# Mutations in a nanobody directed at GspG

The nanobody covered a surface of GspG, the major pseudopilin of the type II secretion system of Gammaproteobacteria, where a helical face bearing aliphatic and charged side chains met neighbouring loops. No experiments contributed to this work, and all structures and binding effects were computational predictions.

Target sequence: LASLVVPNLLGSKEKADRQKAISDIVALENALDMYRLDNGRYPTTEQGLEALIQQPANMADSRNYRTGGYIKRLPKDPWGNDYQYLSPGE

Starting nanobody: QVQLQESGGGLEQAGDSLRLSCAASGLTVSDYAMGWFRQAPGKEREFVAYIGPGDGSTYYTNSVKGRFTISRDNAKNTVYLQMNSLKPEDTAVYYCARNQRPSRGIIHPLDTYWGQGTQVTVSS

Structure prediction before any mutation:
């Protein structure tokens, strides 16, 4: 009777952490696509994901940057680490 | 079914060089951000180097900048990690990795397919 409950509890935190990470990544990817739609390119690796919440100081053309950015805030992963970003370029 | 096969690990002395290879099957390596993570005993896996899809832009963790070089040979469908000036703190299992989806550049262990790993041991 009790054994059916115990295996489910052993896996639930890992599953929840994976789901959160995937949800965060999808949200970041959507914001990156909207950034590219407005600005003609993805942020550079040096500009980083911060470009999604605050207009980069070194943008060549800032006219199309969306007021308020592209995501409400940058999520952190389930362990409190920033997500890593390597620009795909255009 | 996608497989990543690492090779080239071994025992080296500090200051030596070593090249790791990651041969991929079931995908075209230039379509994905590909790279290397490493895991020392008792530690979490950590990012080492990544090479972006397409033009091959690269990114390195600070502790390996100037010493390690990631590269890609599209004809062999293989990614390499050239490790120069090895240090004992480079001792780890090195895992070839790729993003789960064709990437907009987000790299994360929980969204990554892994190889089996190759041991690199650096003695002083």
């Amino acid at each position: 009777l009790a054994s059916l409950v115990v295996p489910n509890l052993l896996g639930s935190k890992e599953k929840a952490d994976r789901q959160k990470a995937i949800s965060d990544i999808v949200a970041l990817e959507n914001a990156l696509d909207m950034y590219r739609l407005d600005n003609g390119r993805y942020p550079t690796t040096e500009q980083g994901l911060e470009a999604l919440i605050q207009q980069p100081a070194n943008m060549a053309d800032s006219r199309n940057y969306r007021t308020g950015g592209y995501i409400k805030r940058l999520p952190k992963d389930p362990w409190g680490n920033d997500y890593q970003y390597l620009s795909p370029g255009e | 079914q996608v497989q990543l096969q690492e090779s080239g690990g071994g025992l080296e002395q500090a200051g030596d060089s070593l090249r790791l290879s990651c041969a991929a099957s079931g995908l075209t390596v230039s379509d994905y951000a590909m790279g290397w993570f490493r895991q020392a005993p008792g530690k979490e896996r950590e990012f080492v180097a990544y090479i972006g899809p397409g033009d091959g832009s690269t990114y390195y963790t600070n502790s390996v900048k100037g010493r390690f070089t990631i590269s890609r040979d599209n004809a062999k469908n293989t990614v390499y990690l050239q490790m120069n000036s090895l240090k004992p703190e480079d001792t780890a299992v090195y895992y070839c990795a790729r993003n789960q989806r064709p990437s907009r550049g987000i790299i994360h262990p929980l969204d990554t397919y892994w190889g089996q790993g190759t041991q690199v041991t650096v003695s002083s």

The starting interface was mostly CDR3. Nanobody Ile106 sat among GspG Ile25, Leu28, Leu32, Leu49 and Tyr83, while nanobody Arg101 and Arg104 formed salt bridges with GspG Glu29 and Asp33, respectively. Each design was built from and compared with the baseline, the best sequence up to that point.

## Design 1: S57Y+Q100V

S57Y+Q100V ranked worse than the starting nanobody. CDR2 Ser57 had grazed GspG Leu86 and Ser87, and CDR3 Gln100 had lacked a stable contact. The mutant could not be placed reliably, leaving the cause unresolved.

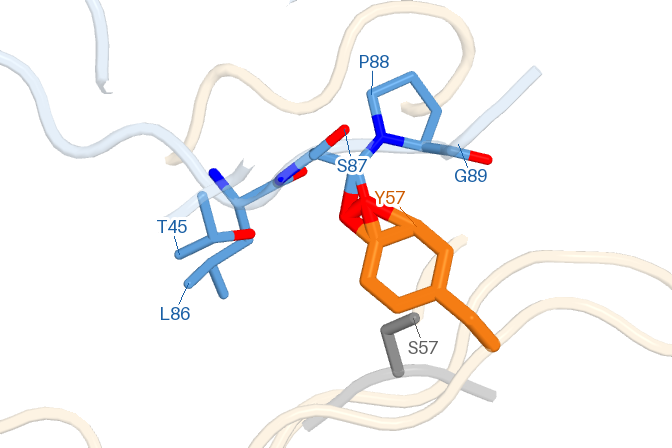
S57Y near GspG Thr45, Leu86 and Ser87, with the old side chain gray, the new one orange and target residues blue. Dashes in these pictures mark polar contacts in a single prediction; a bond that most other predictions lack is treated as absent in the text.

## Design 2: Y50K+S57F

Y50K+S57F was predicted to bind far worse. Both original CDR2 residues had lightly touched GspG Leu86, and no dependable complex emerged after their replacement. An aromatic ring may have fitted poorly at position 57, although it was never tested alone.

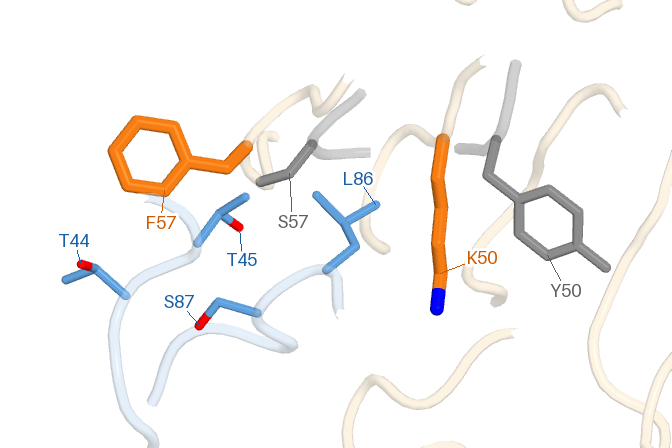
Y50K+S57F near GspG Thr45, Leu86 and Ser87.

## Design 3: G54N

G54N was predicted to be harmless, ranking about level with the baseline, and was not retained. CDR2 Gly54 had made no persistent contact, and asparagine only brushed GspG Pro88, consistent with a peripheral position.

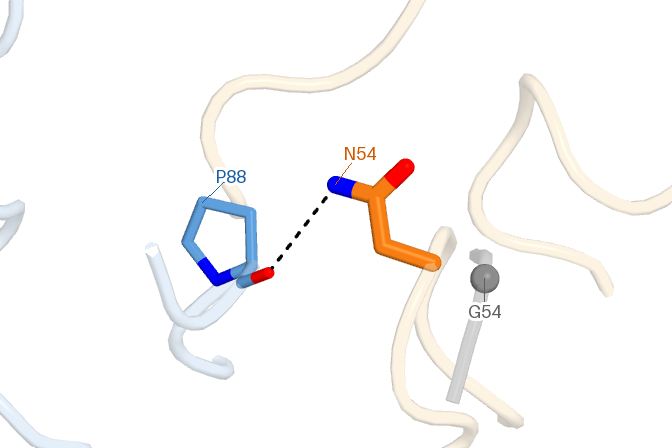
G54N beside GspG Pro88.

## Design 4: R101H

R101H was inferior by the score. Histidine at this CDR3 position rested against GspG Glu29 without the salt bridge that arginine had made. A shorter, mostly neutral side chain was probably a poorer partner for the carboxylate.

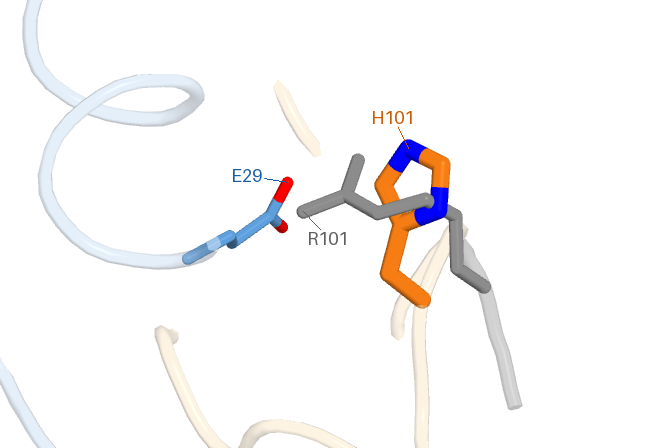
R101H beside GspG Glu29, with the old binder superimposed on the new pose.

## Design 5: S57E

S57E ranked worse. Nanobody Glu57 exchanged serine's faint contacts with GspG Leu86 and Ser87 for a hydrogen bond to GspG Thr45. The contacts did not explain the decline, though removing water from a carboxylate may have cost more than the bond returned.

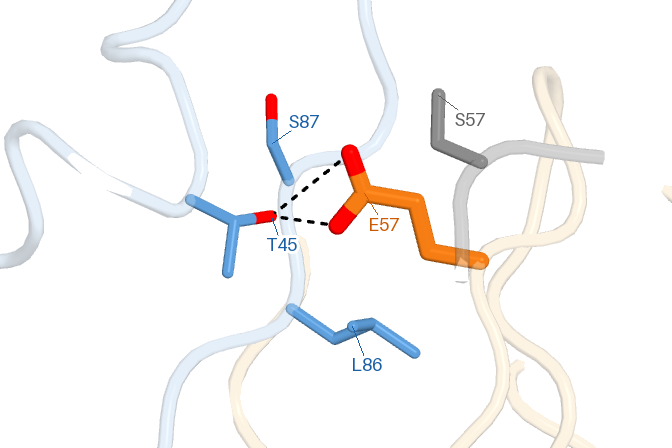
S57E near GspG Thr45, Leu86 and Ser87.

## Design 6: G105R

G105R was predicted to bind better and became the baseline. CDR3 Arg105 kept glycine's main-chain hydrogen bond to GspG Leu86, added packing against GspG Tyr42, Tyr85 and Pro88, and formed salt bridges with GspG Glu29 and Asp33. Nanobody Arg101 and Arg104 lost their bridges to those acids. The gain may therefore have come from the extra packing and from new hydrogen bonds between the CDR3 backbone and Glu29.

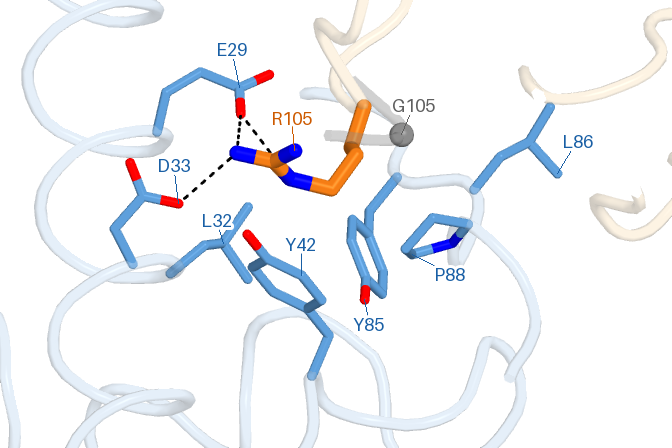
G105R among GspG Glu29, Asp33, Tyr42 and Tyr85.

## Design 7: R105S+L110A+T112D

R105S+L110A+T112D ranked far worse than the new baseline and gave no reliable pose. These CDR3 mutations removed the arginine that bridged the target's acids, shortened a leucine lying against GspG Asp17, Arg18, Ala21 and Trp79, and added negative charge at a position without steady contacts. Their effects could not be separated.

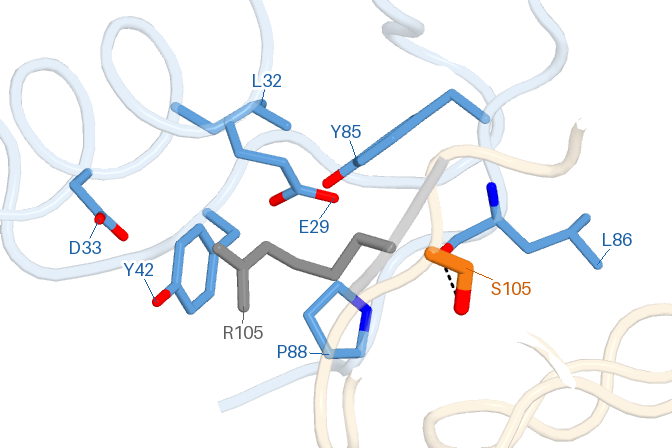
R105S near GspG Glu29, Asp33 and Tyr42.

## Design 8: S57P+R104P+D111N

S57P+R104P+D111N was predicted to be very harmful. Nanobody Pro57 lost the hydrogen bonds that serine made to GspG Thr45 and Ser87 in this baseline. In CDR3, Pro104 gave up most of arginine's packing against GspG Ile25 and Glu29, and Asn111 kept contact with GspG Ile25 but not Ile22. The pose shifted, possibly because the prolines constrained both loops.

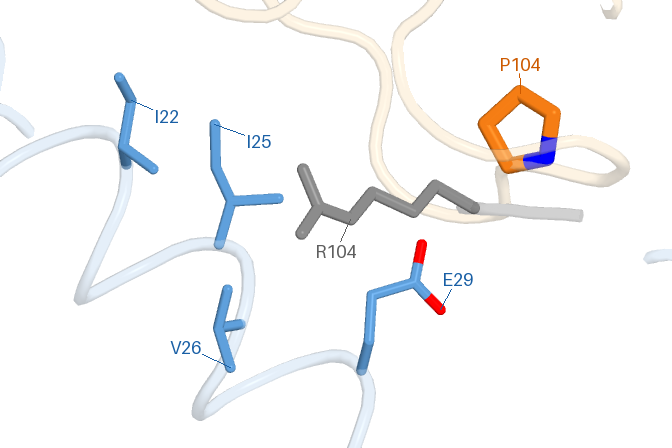
R104P near GspG Ile25 and Glu29.

## Design 9: I107L

I107L was far inferior by the score. CDR3 Leu107 preserved the main-chain hydrogen bond to GspG Gln84, but both this position and nanobody Tyr59 lost their packing against GspG Leu86. The β-branched shape of isoleucine apparently mattered beyond its hydrophobicity.

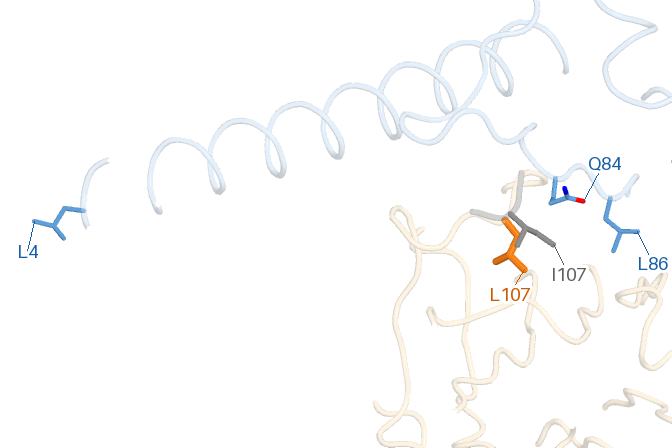
I107L beside GspG Gln84 and Leu86.

## Design 10: G52S+R105D+P109A

G52S+R105D+P109A ranked far worse, and its binding geometry was uncertain. Nanobody Gly52 had skimmed GspG Leu86, and nanobody Pro109 had leaned on GspG Trp79. Replacing Arg105 with aspartate plausibly repelled GspG Glu29 and Asp33, although the other mutations may have contributed.

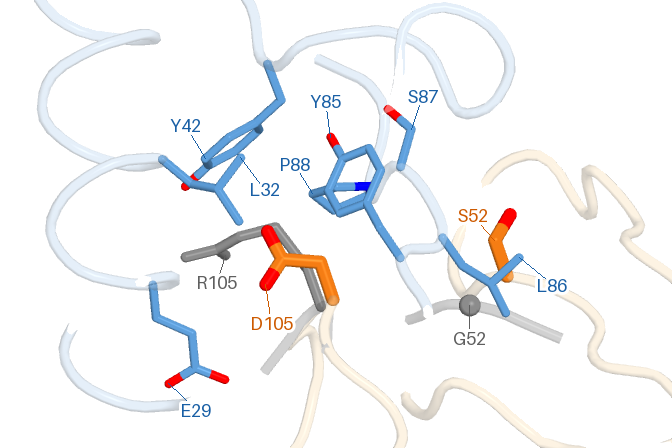
G52S+R105D near GspG Glu29, Tyr42 and Leu86.

## Design 11: Y59R+L110D

Y59R+L110D was predicted to bind worse. CDR2 Arg59 maintained contact with GspG Leu86 and added hydrogen bonds to GspG Thr45, Gln84 and Tyr85. CDR3 Asp110 formed a salt bridge with GspG Arg18, but both it and nanobody Pro109 came away from GspG Trp79. The polar gains may not have offset desolvation and lost packing.

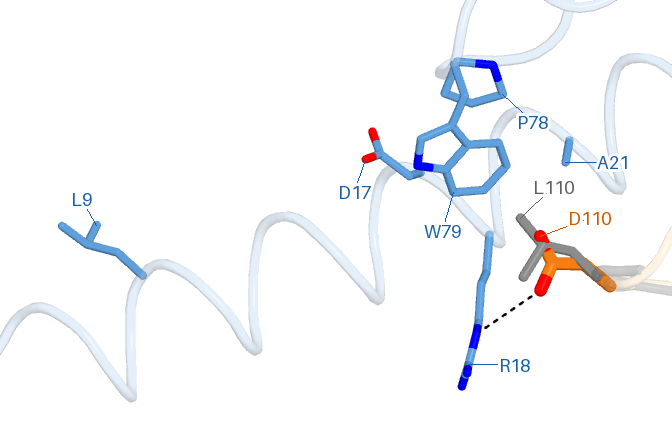
L110D near GspG Arg18, Ala21 and Trp79.

## Design 12: H108Y

H108Y was predicted to be strongly harmful. CDR3 His108 had nestled among GspG Ile25, Trp79 and Tyr83 while hydrogen bonding to GspG Asp77. The mutant yielded no trustworthy pose, and tyrosine was probably too large to reproduce that arrangement.

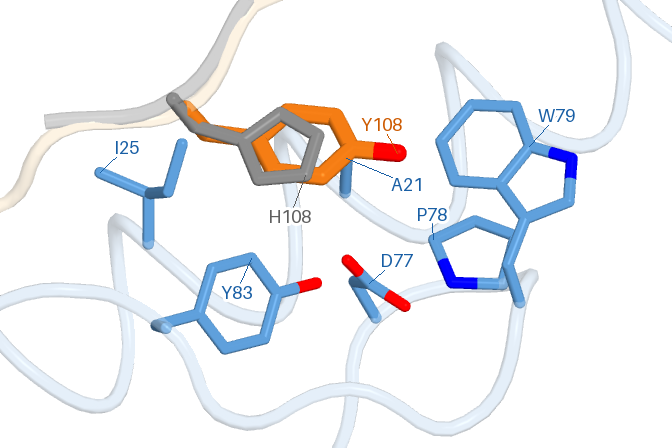
H108Y among GspG Ile25, Asp77, Trp79 and Tyr83.

## Design 13: S103G+R105G+L110A

S103G+R105G+L110A was superior by the score and became the baseline. Restoring nanobody Gly105 removed the arginine contacts but preserved the main-chain bond to GspG Leu86. In a shifted pose, nanobody Arg101 and Arg104 recovered their salt bridges, and nanobody Pro53 met GspG Pro88.

CDR3 Gly103 grazed GspG Tyr42 and Pro88, where serine had made no lasting contact, while CDR3 Ala110 retained only GspG Arg18 among leucine's partners. Since position 105 had merely reverted, the advantage over the starting sequence lay with S103G, L110A or both, perhaps through a better-seated loop.

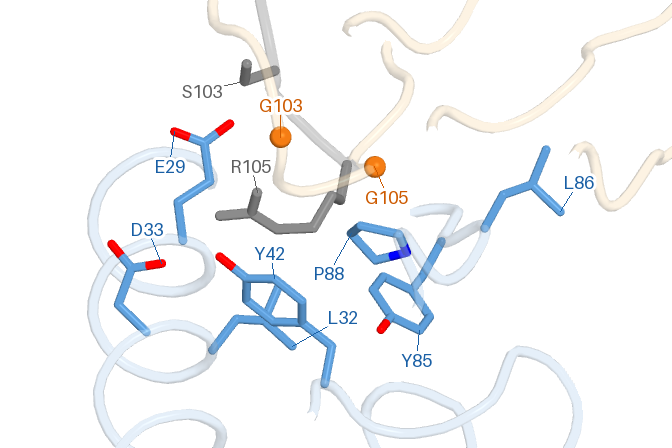
S103G+R105G near GspG Glu29, Tyr42 and Pro88.

## Design 14: Y50F+Y59L

Y50F+Y59L ranked better, and both CDR2 mutations were carried forward. Phe50, like tyrosine, only skimmed GspG Leu86. Leu59 replaced packing against GspG Gln84 and Leu86 with lighter contacts in the same area, and nanobody Ile106 gained packing against GspG Tyr83. The benefit may thus have been indirect, with the smaller residue letting CDR3 settle.

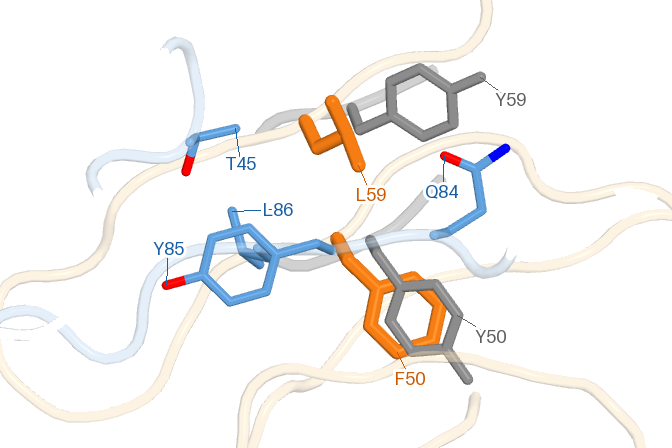
Y50F+Y59L near GspG Thr45, Gln84 and Leu86.

## Design 15: P53G+L59Y+G105I

P53G+L59Y+G105I was predicted to bind far worse. Nanobody Gly53 lost proline's contact with GspG Pro88, and nanobody Tyr59 lay against GspG Thr45. CDR3 Ile105 added packing with GspG Leu32, Tyr42, Tyr85 and Pro88, but nanobody Arg104 lost its bridge to GspG Asp33. Unlike Arg105, isoleucine could not replace that charge pairing, which may explain part of the loss.

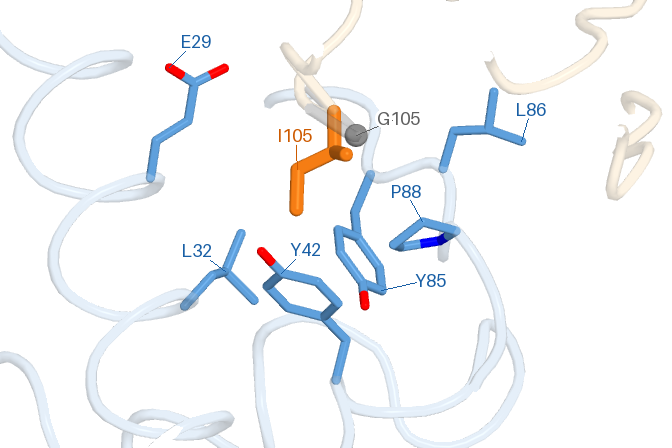
G105I among GspG Leu32, Tyr42, Tyr85 and Pro88.

## Design 16: D55R+I106V

D55R+I106V was inferior by the score. Nanobody Arg55 lost aspartate's marginal contact with GspG Gly89. CDR3 Val106 gained contacts with GspG Glu29 but no longer reached GspG Leu32 or Leu49, suggesting an underfilled hydrophobic pocket, although I106V was not tested alone.

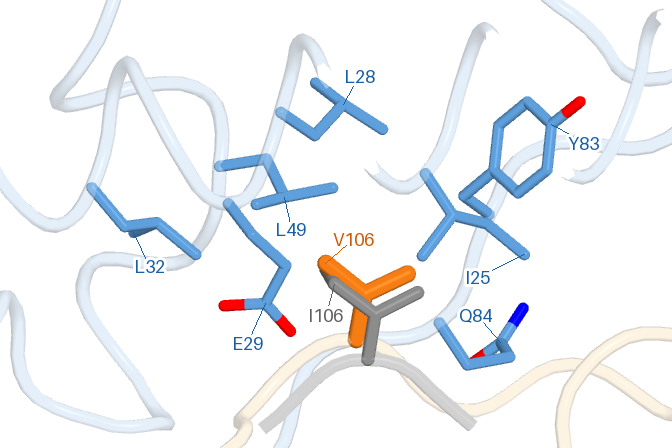
I106V among GspG Ile25, Leu28, Leu32, Leu49 and Tyr83.

## Design 17: L59Y

The reversion L59Y ranked worse. Nanobody Tyr59 pressed against GspG Gln84, which leucine had only brushed, and nanobody Ser57 gained a hydrogen bond to GspG Thr45. However, CDR3 Ile106 lost its packing with GspG Tyr83, supporting the indirect role inferred for Leu59.

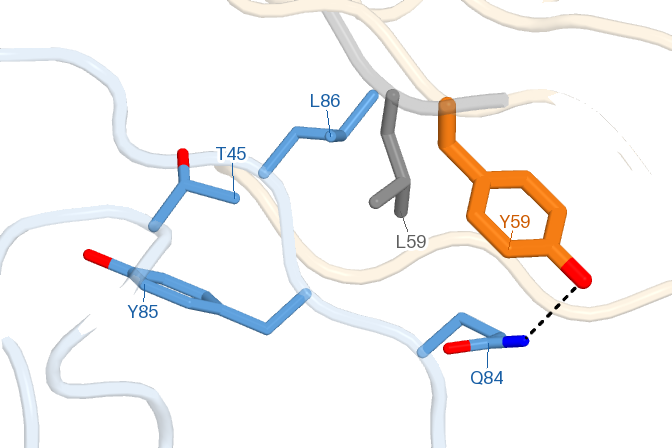
L59Y near GspG Thr45, Gln84 and Leu86.

## Design 18: I51Y+G52D

I51Y+G52D was predicted to be highly harmful. In CDR2, position 51 stayed marginal, while Asp52 lay more closely against GspG Leu86 than glycine had. Framework contacts appeared, but nanobody Pro53 and Asp111 lost their packing with GspG Pro88 and Ile25, respectively. Added bulk, or a charge beside leucine, may have disturbed the fit.

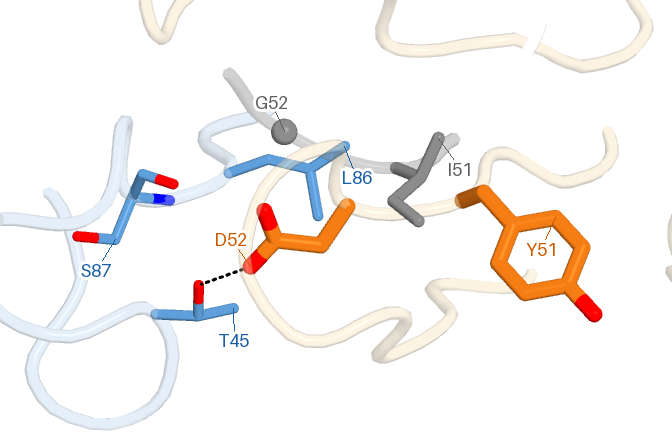
I51Y+G52D near GspG Thr45, Leu86 and Ser87.

## Design 19: L59Y+R101A

L59Y+R101A ranked far worse. Nanobody Tyr59 rested on GspG Leu86, CDR3 Ile106 again lost GspG Tyr83, and CDR3 Ala101 could not form the salt bridge to GspG Glu29. The decline exceeded that of L59Y alone, pointing, as R101H had, to the value of that bridge.

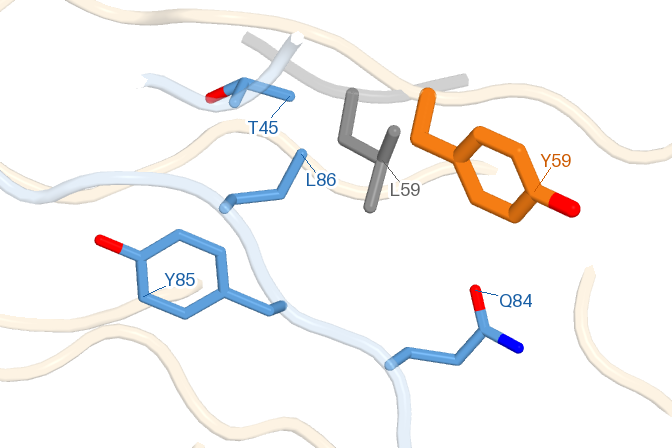
L59Y beside GspG Gln84, Tyr85 and Leu86.

## Y50F+Y59L+S103G+L110A and the preferences of GspG

Design 14 was the best overall. It ranked far better than the starting nanobody, and its interface was predicted with confidence.

Final nanobody: QVQLQESGGGLEQAGDSLRLSCAASGLTVSDYAMGWFRQAPGKEREFVAFIGPGDGSTLYTNSVKGRFTISRDNAKNTVYLQMNSLKPEDTAVYYCARNQRPGRGIIHPADTYWGQGTQVTVSS

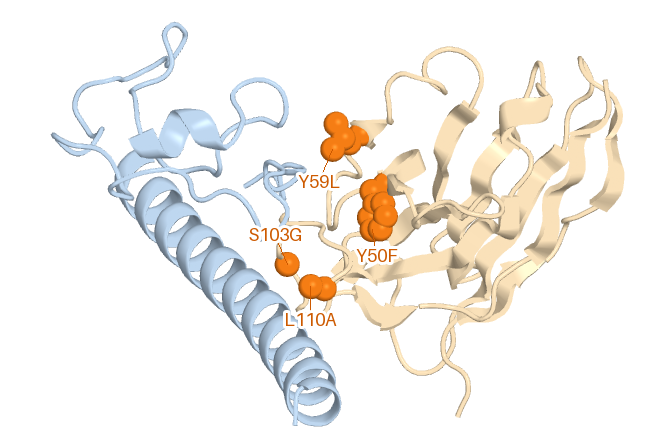
The final complex, with GspG pale blue, the nanobody pale orange and side chains differing from the start as orange spheres.

The predictions favored an interface carried by CDR3. Nanobody Ile106 filled the hydrophobic pocket, Gly105 and β-branched Ile107 paired with the backbone of GspG Leu86 and Gln84, and nanobody His108 supplied a compact ring that hydrogen bonded to GspG Asp77. The target's Glu29 and Asp33 were best matched by arginines at nanobody positions 101 and 104, with arginine at 105 an alternative in an earlier baseline.

Around this core, the predictions favored smaller nanobody residues: leucine over tyrosine at 59, and Gly103 with Ala110 as a pair. The separate contribution of Phe50 remained unknown. They disfavored removing Arg101 or introducing Leu107, Tyr108 or Glu57 and, less conclusively, shortening Ile106, placing an acid at 105 or adding bulk at 51, 52 and 57. New peripheral hydrogen bonds or salt bridges were not in themselves enough to improve predicted binding.